Antibody Fv variants against Janibacter PqqD

A histidine sits in a loop between two helices of coenzyme PQQ synthesis protein D (PqqD) from Janibacter. The site also includes a run of aspartates and a hydrophobic patch. Every structure and outcome here is inferred from computation, and none is measured.

Target: MTPQTHWTVPRGVGWTEAADDQGRSIIYVAPLPDGPVSVLPDQSAVIWLAAVEGGGDVVDMVADVLGHHTDYVRADVEAFVAELVQRGLLRRE

Starting Fv: VH: QVQLVQSGAEVKKPGSSVKVSCKASGGDLNKHPLSWVRQAPGQGLEYLGWIWILFRETKYNEKFKGRVTITADKSTSTAYMELSSLRSEDTAVYYCARGLSTRSDSDNKDYWGQGTMVTVSS VL: DVVMTQSPLSLPVTLGQPASISCRSSQSLVTIDGYIYLYWFQQRPGQSPRRLIYKVSNRDSGVPDRFSGSGSGTDFTLKISRVEAEDVGVYYCMQDLENTYTFGQGTKLEIK

A model of the two together, with the target as the first chain:
Amino acid sequence: MTPQTHWTVPRGVGWTEAADDQGRSIIYVAPLPDGPVSVLPDQSAVIWLAAVEGGGDVVDMVADVLGHHTDYVRADVEAFVAELVQRGLLRRE
Amino acid sequence: QVQLVQSGAEVKKPGSSVKVSCKASGGDLNKHPLSWVRQAPGQGLEYLGWIWILFRETKYNEKFKGRVTITADKSTSTAYMELSSLRSEDTAVYYCARGLSTRSDSDNKDYWGQGTMVTVSS
Amino acid sequence: DVVMTQSPLSLPVTLGQPASISCRSSQSLVTIDGYIYLYWFQQRPGQSPRRLIYKVSNRDSGVPDRFSGSGSGTDFTLKISRVEAEDVGVYYCMQDLENTYTFGQGTKLEIK
Repeated sequence: MTPQTHWTVPRGVGWTEAADDQGRSIIYVAPLPDGPVSVLPDQSAVIWLAAVEGGGDVVDMVADVLGHHTDYVRADVEAFVAELVQRGLLRRE
Repeated sequence: QVQLVQSGAEVKKPGSSVKVSCKASGGDLNKHPLSWVRQAPGQGLEYLGWIWILFRETKYNEKFKGRVTITADKSTSTAYMELSSLRSEDTAVYYCARGLSTRSDSDNKDYWGQGTMVTVSS
Repeated sequence: DVVMTQSPLSLPVTLGQPASISCRSSQSLVTIDGYIYLYWFQQRPGQSPRRLIYKVSNRDSGVPDRFSGSGSGTDFTLKISRVEAEDVGVYYCMQDLENTYTFGQGTKLEIK
């Protein structure tokens, strides 16, 4: 069994979930109080929610939602998570 | 141990609607895709649709698009399937199920509700 | 729509003998990611279904090794090497293209 990687929102970063006109999730996330707001639509929202609230393997969850094998999506998912970490919006535990 | 618990049996008239609920005992439905499948008496399995509550994502079988609505309450981890414009051929046991398909190589167990008998008769 | 066709629809088998169930899809199930999402389910009398085989040939945990799955493209097979009394029930194949599932008609396995 592979240990689960845990992701957390750093202290001083706020986020909220909204819905678009089709009911799909949009994430707004920013360093507080004055940091720039990042808007995460579509697949970006899925990746964020899987990391922050999913409680499981992010690649597996994203693969299941998108309907593709994990091998097909892994590189893109991992790159986007790394970008979020680099921007200080997500932290590996 | 995860158990899917569905609402009780219903008797409905043609032209009306039915709404069946599905809730997890000992688990969290939000984190897994949930499917709705029905089975008419003496017949095979028929897929209706799919929801993943965490992501607010749904998919529907084209055969039922327009008559089936799958919704959920994220705070209570409860999913609902509503079938409208009921006909006698909609008489069936309706199941919710988790883990029918997976994209990962990890071994996932499927879980099925006990089924909800919906009878449509005049 | 993808149509799944099973054969036979009724399968009487002598205890201890092998059984084979065929499932054919109306189109190739090979996806853009190169994988095939074909599943087998068992429904014992009076019970909810349960999954036996995922992604063509992988047994779910707790499924006896007398069950095996194989196939490619459009043609798939579930085999039971030695049928036991507890194997009585209806067997369904299921495909998953783009999170839209289709079941075969079912194969009723009976002990003769």

Numbering is sequential along each chain. Binder residues carry VH or VL, and unmarked residues belong to the target. Each variant is compared with the working design, the best so far.

Against the starting Fv, VH W52Q likely wins on predicted binding. This CDR-H2 tryptophan touches M61, D64 and V65, while glutamine keeps only V65. However, VH P33, VH W50 and VH F55 gain contacts with D64, V65 and M61 respectively, so removing bulk may let the neighbours settle closer. This becomes the working design.

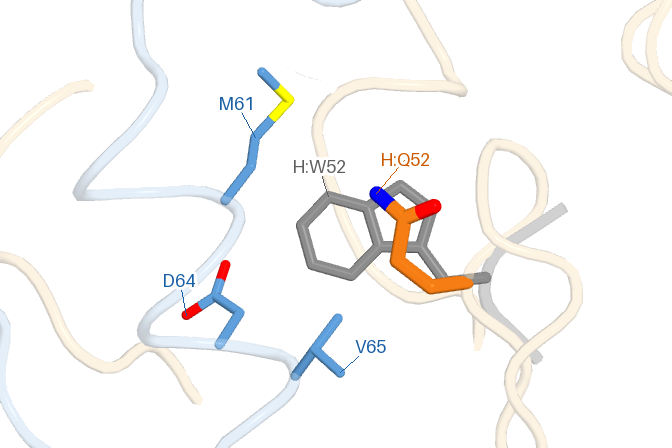
VH W52Q beside M61, D64 and V65, with the old side chain gray, the new one orange and target residues blue. The close-ups each come from a single predicted structure, whose polar contacts are dashed; the description keeps to bonds found in a majority of the models.

Relative to the working design, VH F55R/R103S with VL Y35G greatly weakens the modelled association. No reliable pose emerges. The original residues cover the patch around V46 and L49, the stretch from A63 to H68, and H69 with D71, so any of the three losses could matter.

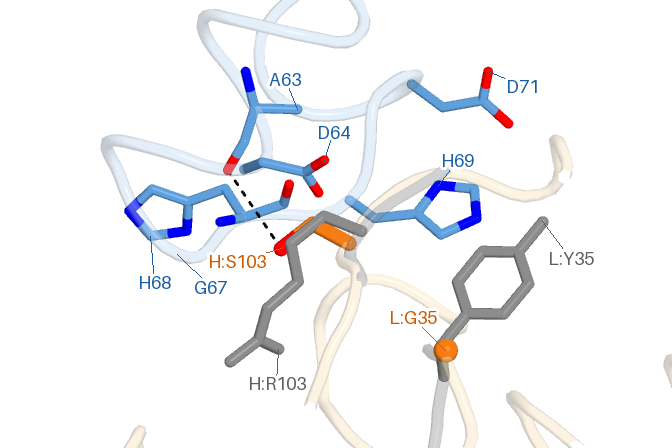
VH R103S and VL Y35G near D64, H68, H69 and D71.

Carrying VH W50F/R103S, the binder forms a much weaker predicted interaction. Phenylalanine loses the V65 contact. Serine, in CDR-H3, makes hydrogen bonds but no longer rests against G67 and H68, suggesting that polar contacts cannot make up for the lost packing.

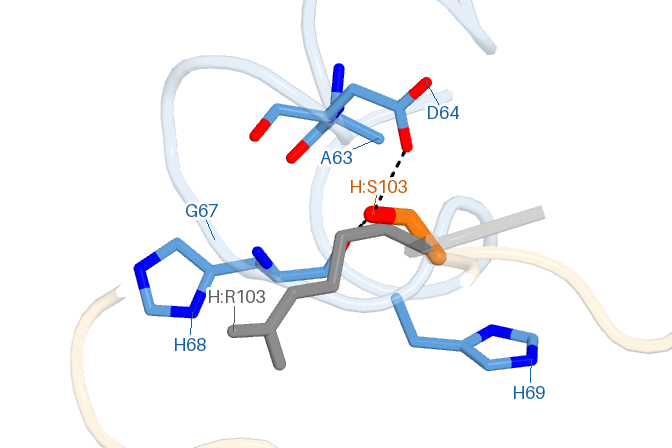
VH R103S near A63, D64, G67 and H68.

VH P33I/S104G/S106R likely wins on computed binding. Isoleucine in CDR-H1 keeps the D64 contact, and glycine stays peripheral. In CDR-H3, arginine trades serine's hydrogen bond to D60 for packing there and salt bridges with D57 and D64. Charge matching is a plausible reason, though no replacement is isolated. All three carry forward.

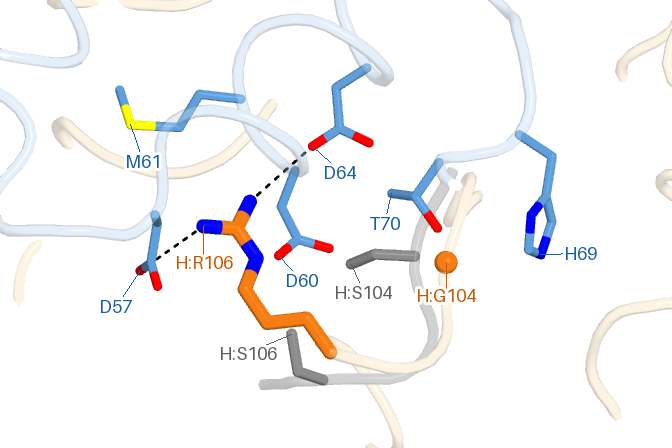
VH S106R/S104G near D57, D60 and D64.

VH R103W with VL Y35H/Y37N sharply weakens the predicted association, and the binder cannot be placed with confidence. Both CDR-L1 tyrosines previously made hydrogen bonds, to D71 and the H69 backbone. Shorter residues may not reach, though the bulky tryptophan could also contribute.

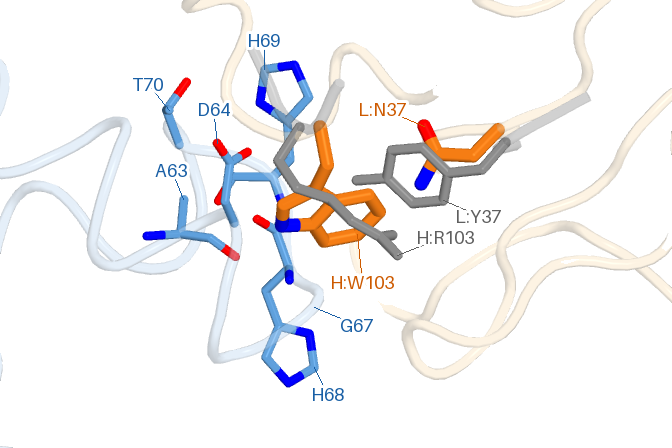
VH R103W and VL Y37N laid onto the earlier pose, near G67, H68 and H69.

With VH L54F/R103N/G104S, the modelled interaction is far weaker than the working design's. Phenylalanine adds G54 and serine meets T70, while asparagine keeps arginine's packing partners but loses its hydrogen bond to the G67 backbone. These modest changes do not explain so large a drop.

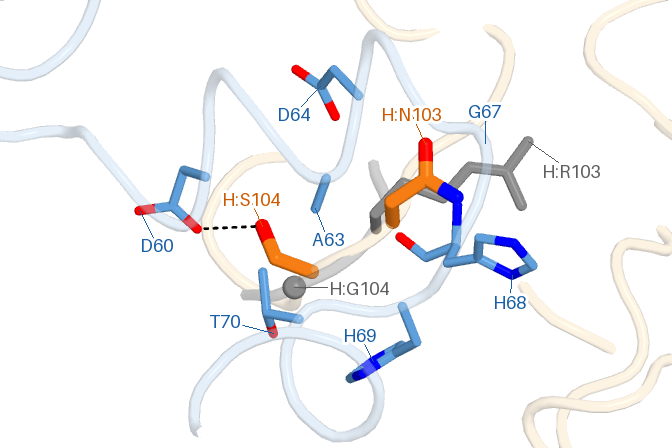
VH R103N/G104S near D64, G67 and T70.

VH R106T with VL D33Y likely ties on predicted binding. Threonine exchanges two salt bridges for a hydrogen bond to D60. The CDR-L1 tyrosine keeps Y72 but lets go of H69. Those salt bridges appear dispensable in this combination, and the working design stays.

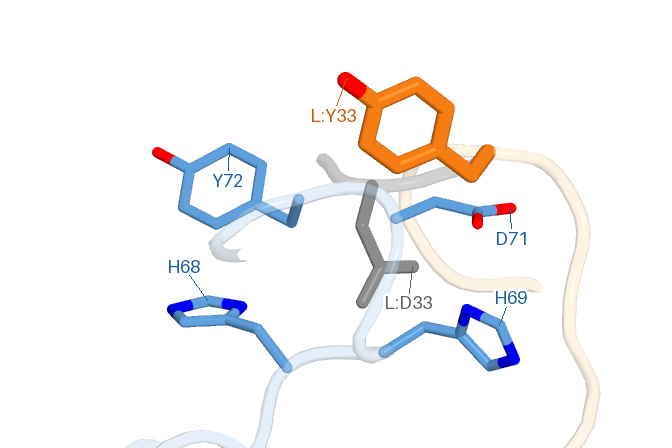
VL D33Y near H69 and Y72.

VH R103Y with VL K55Q leaves the computed association about the same. Tyrosine covers A63, D64, G67 and H68 as arginine does, without the G67 hydrogen bond, while glutamine in CDR-L2 gives up a bond to H69. A ring can apparently stand in for arginine's long side chain. Neither replacement is kept.

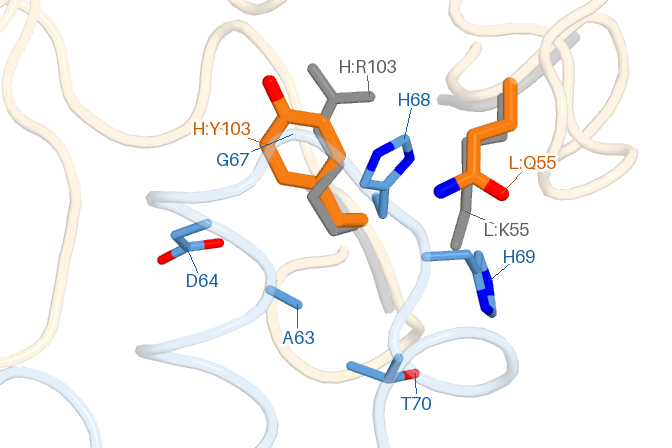
VH R103Y and VL K55Q near G67, H68 and H69.

Carrying VH R103L and VL I32T, the binder forms a weaker predicted interaction. Leucine loses A63 and the G67 hydrogen bond, perhaps for lack of reach. Threonine also drops a glancing contact with Y72, so the cost may be shared.

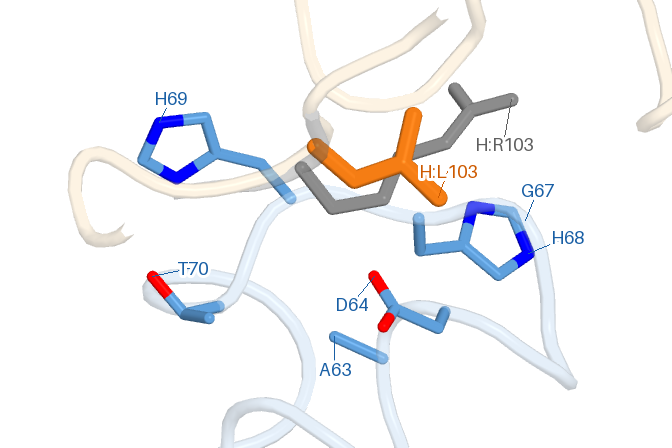
VH R103L near A63, D64 and G67.

VL D33Y alone likely ties on modelled binding. Tyrosine keeps Y72 but loses aspartate's packing and backbone hydrogen bond at H69. VL Y37 and VL K55 also lose their bonds there, while VH R103 gains an H69 contact that may compensate. The working design is unchanged.

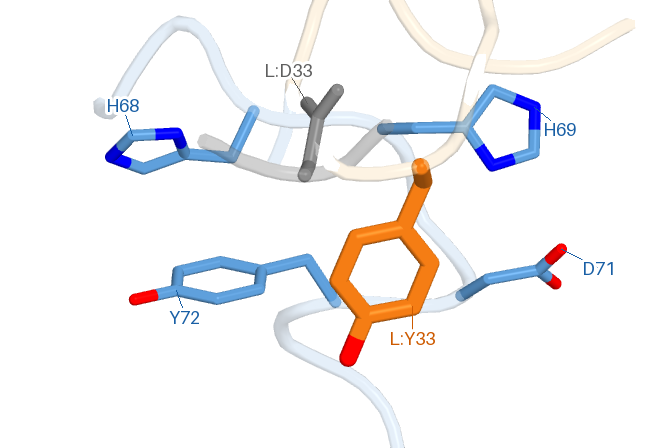
VL D33Y beside H68, H69, D71 and Y72.

Relative to the working design, VH Q52Y with VL D33Y strengthens the predicted association. The VH tyrosine adds M61 to the existing V65 contact, and the VL tyrosine lies against D71 and Y72. Since VL D33Y alone ties, the gain probably comes from VH Q52Y or the pairing. A single ring may fit this hydrophobic spot better than either glutamine or the larger tryptophan. Both carry forward.

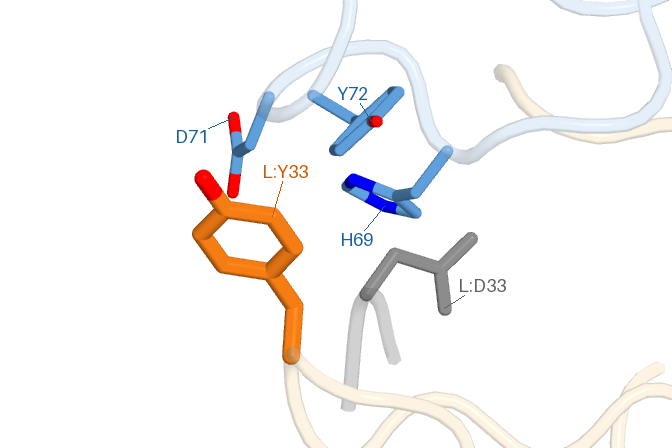
VL D33Y near H69, D71 and Y72, with the old binder laid onto the new pose.

With VH I33R/R56H, the computed interaction roughly matches the working design's. The new arginine forms a salt bridge with D64, where isoleucine only packed, while histidine surrenders the bridge to E17. Gain and loss may cancel, and neither replacement is adopted.

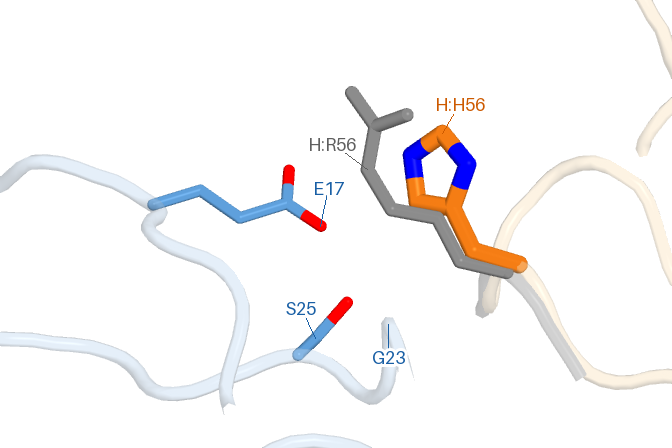
VH R56H near E17, G23 and S25.

VH E57Q/G104R with VL Y33N likely loses heavily on predicted binding. Glutamine adds V46 and arginine reaches D64 and G67, but asparagine abandons D71 and Y72. VH I33 and VH W50 also lose their contacts, possibly because a long side chain in place of glycine shifts the fit.

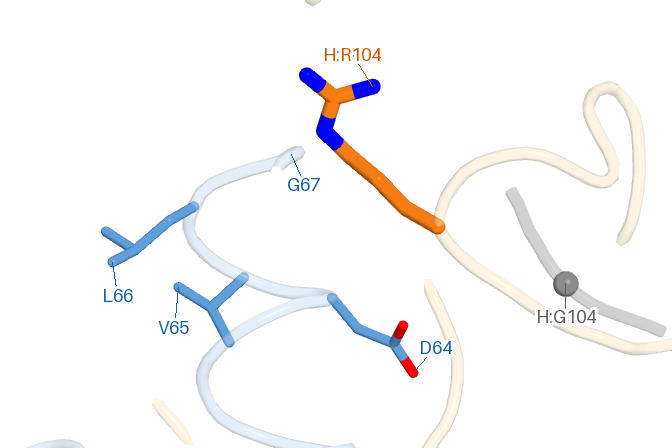
VH G104R near D64 and G67, with the old binder laid onto the new pose.

VH R56L/R106D weakens the modelled association. The salt bridges from these positions to E17 and D57 disappear, and the new aspartate sits close to D60. Lost attraction and added repulsion probably both count on this acidic surface.

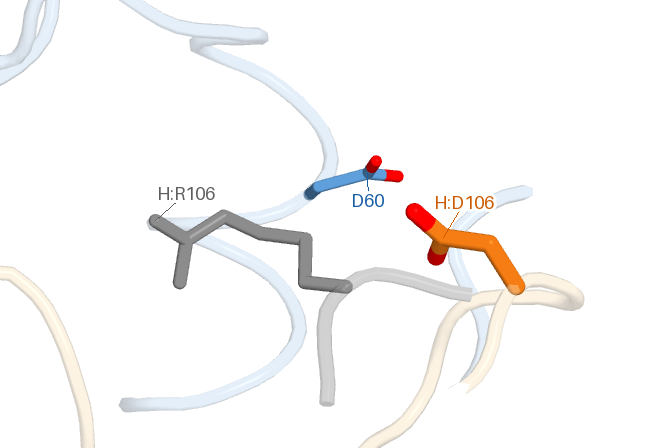
VH R106D near D60, with the old binder laid onto the new pose.

Carrying VH L54F/R106Y and VL N99M, the binder forms a far weaker predicted interaction. Phenylalanine touches more of the target, adding A50, G54 and M61, yet framework residue VH K74 loses its salt bridges to E17 and E53. Tyrosine gives up the D57 bridge, and methionine in CDR-L3 drops the hydrogen bond to the V65 backbone. The extra packing seemingly does not cover these polar losses.

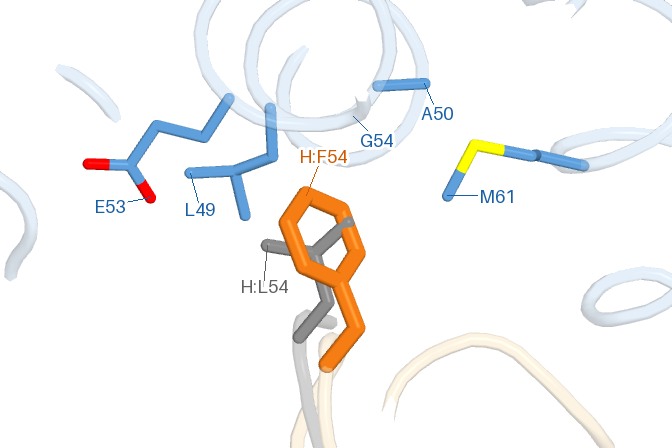
VH L54F near L49, A50, E53 and M61.

Against the working design, VH L54I with VL Y35W/Y37N likely loses by a wide margin on computed binding. Isoleucine keeps E53 but loses L49, perhaps because it branches closer to the backbone. Tryptophan still meets H69, while asparagine makes no lasting contact. No single replacement can be blamed.

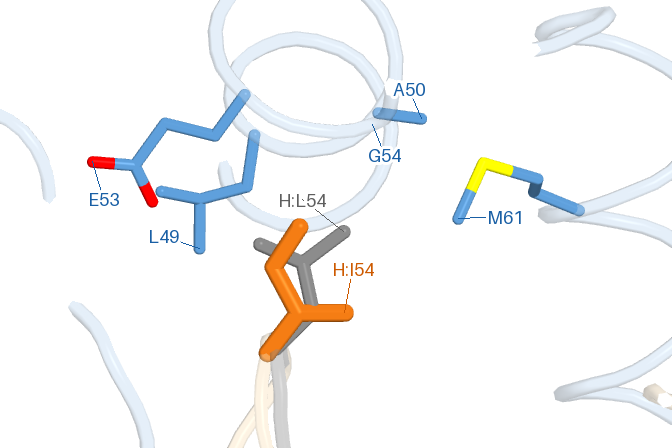
VH L54I near L49 and E53.

The best design overall carries VH P33I/W52Y/S104G/S106R and VL D33Y. Its interface is modelled with confidence, and its predicted binding is far better than the starting Fv's.

Final Fv: VH: QVQLVQSGAEVKKPGSSVKVSCKASGGDLNKHILSWVRQAPGQGLEYLGWIYILFRETKYNEKFKGRVTITADKSTSTAYMELSSLRSEDTAVYYCARGLSTRGDRDNKDYWGQGTMVTVSS VL: DVVMTQSPLSLPVTLGQPASISCRSSQSLVTIYGYIYLYWFQQRPGQSPRRLIYKVSNRDSGVPDRFSGSGSGTDFTLKISRVEAEDVGVYYCMQDLENTYTFGQGTKLEIK

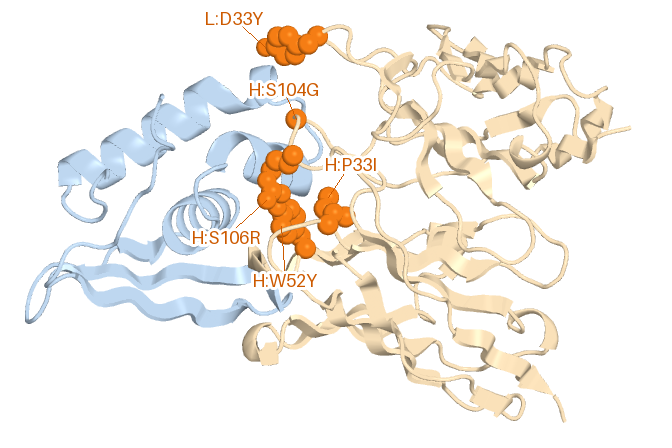
The final complex, with the target pale blue, the binder pale orange and side chains that differ from the start as orange spheres.

The predictions favor a hydrophobic CDR-H2 face over V46, L49, A50, M61 and V65, built from VH W50, VH Y52, VH L54 and VH F55. Around it, they favor positive charge facing E17, E53 and D57, from VH R56, VH K74 and VH R106, although individual salt bridges can be traded. Beside G67 and H68, VH 103 suits a long or aromatic residue, arginine or tyrosine. The light chain supplies tyrosines around H69, D71 and Y72, and VL N99 bonds to the V65 backbone.

The warnings are less certain because they come from combined replacements. The predictions disfavor shorter side chains at VH 103, bulk at VH 104, an acid at VH 106, phenylalanine or isoleucine at VH 54, charge at VH 55, and replacing VL Y35 or VL Y37.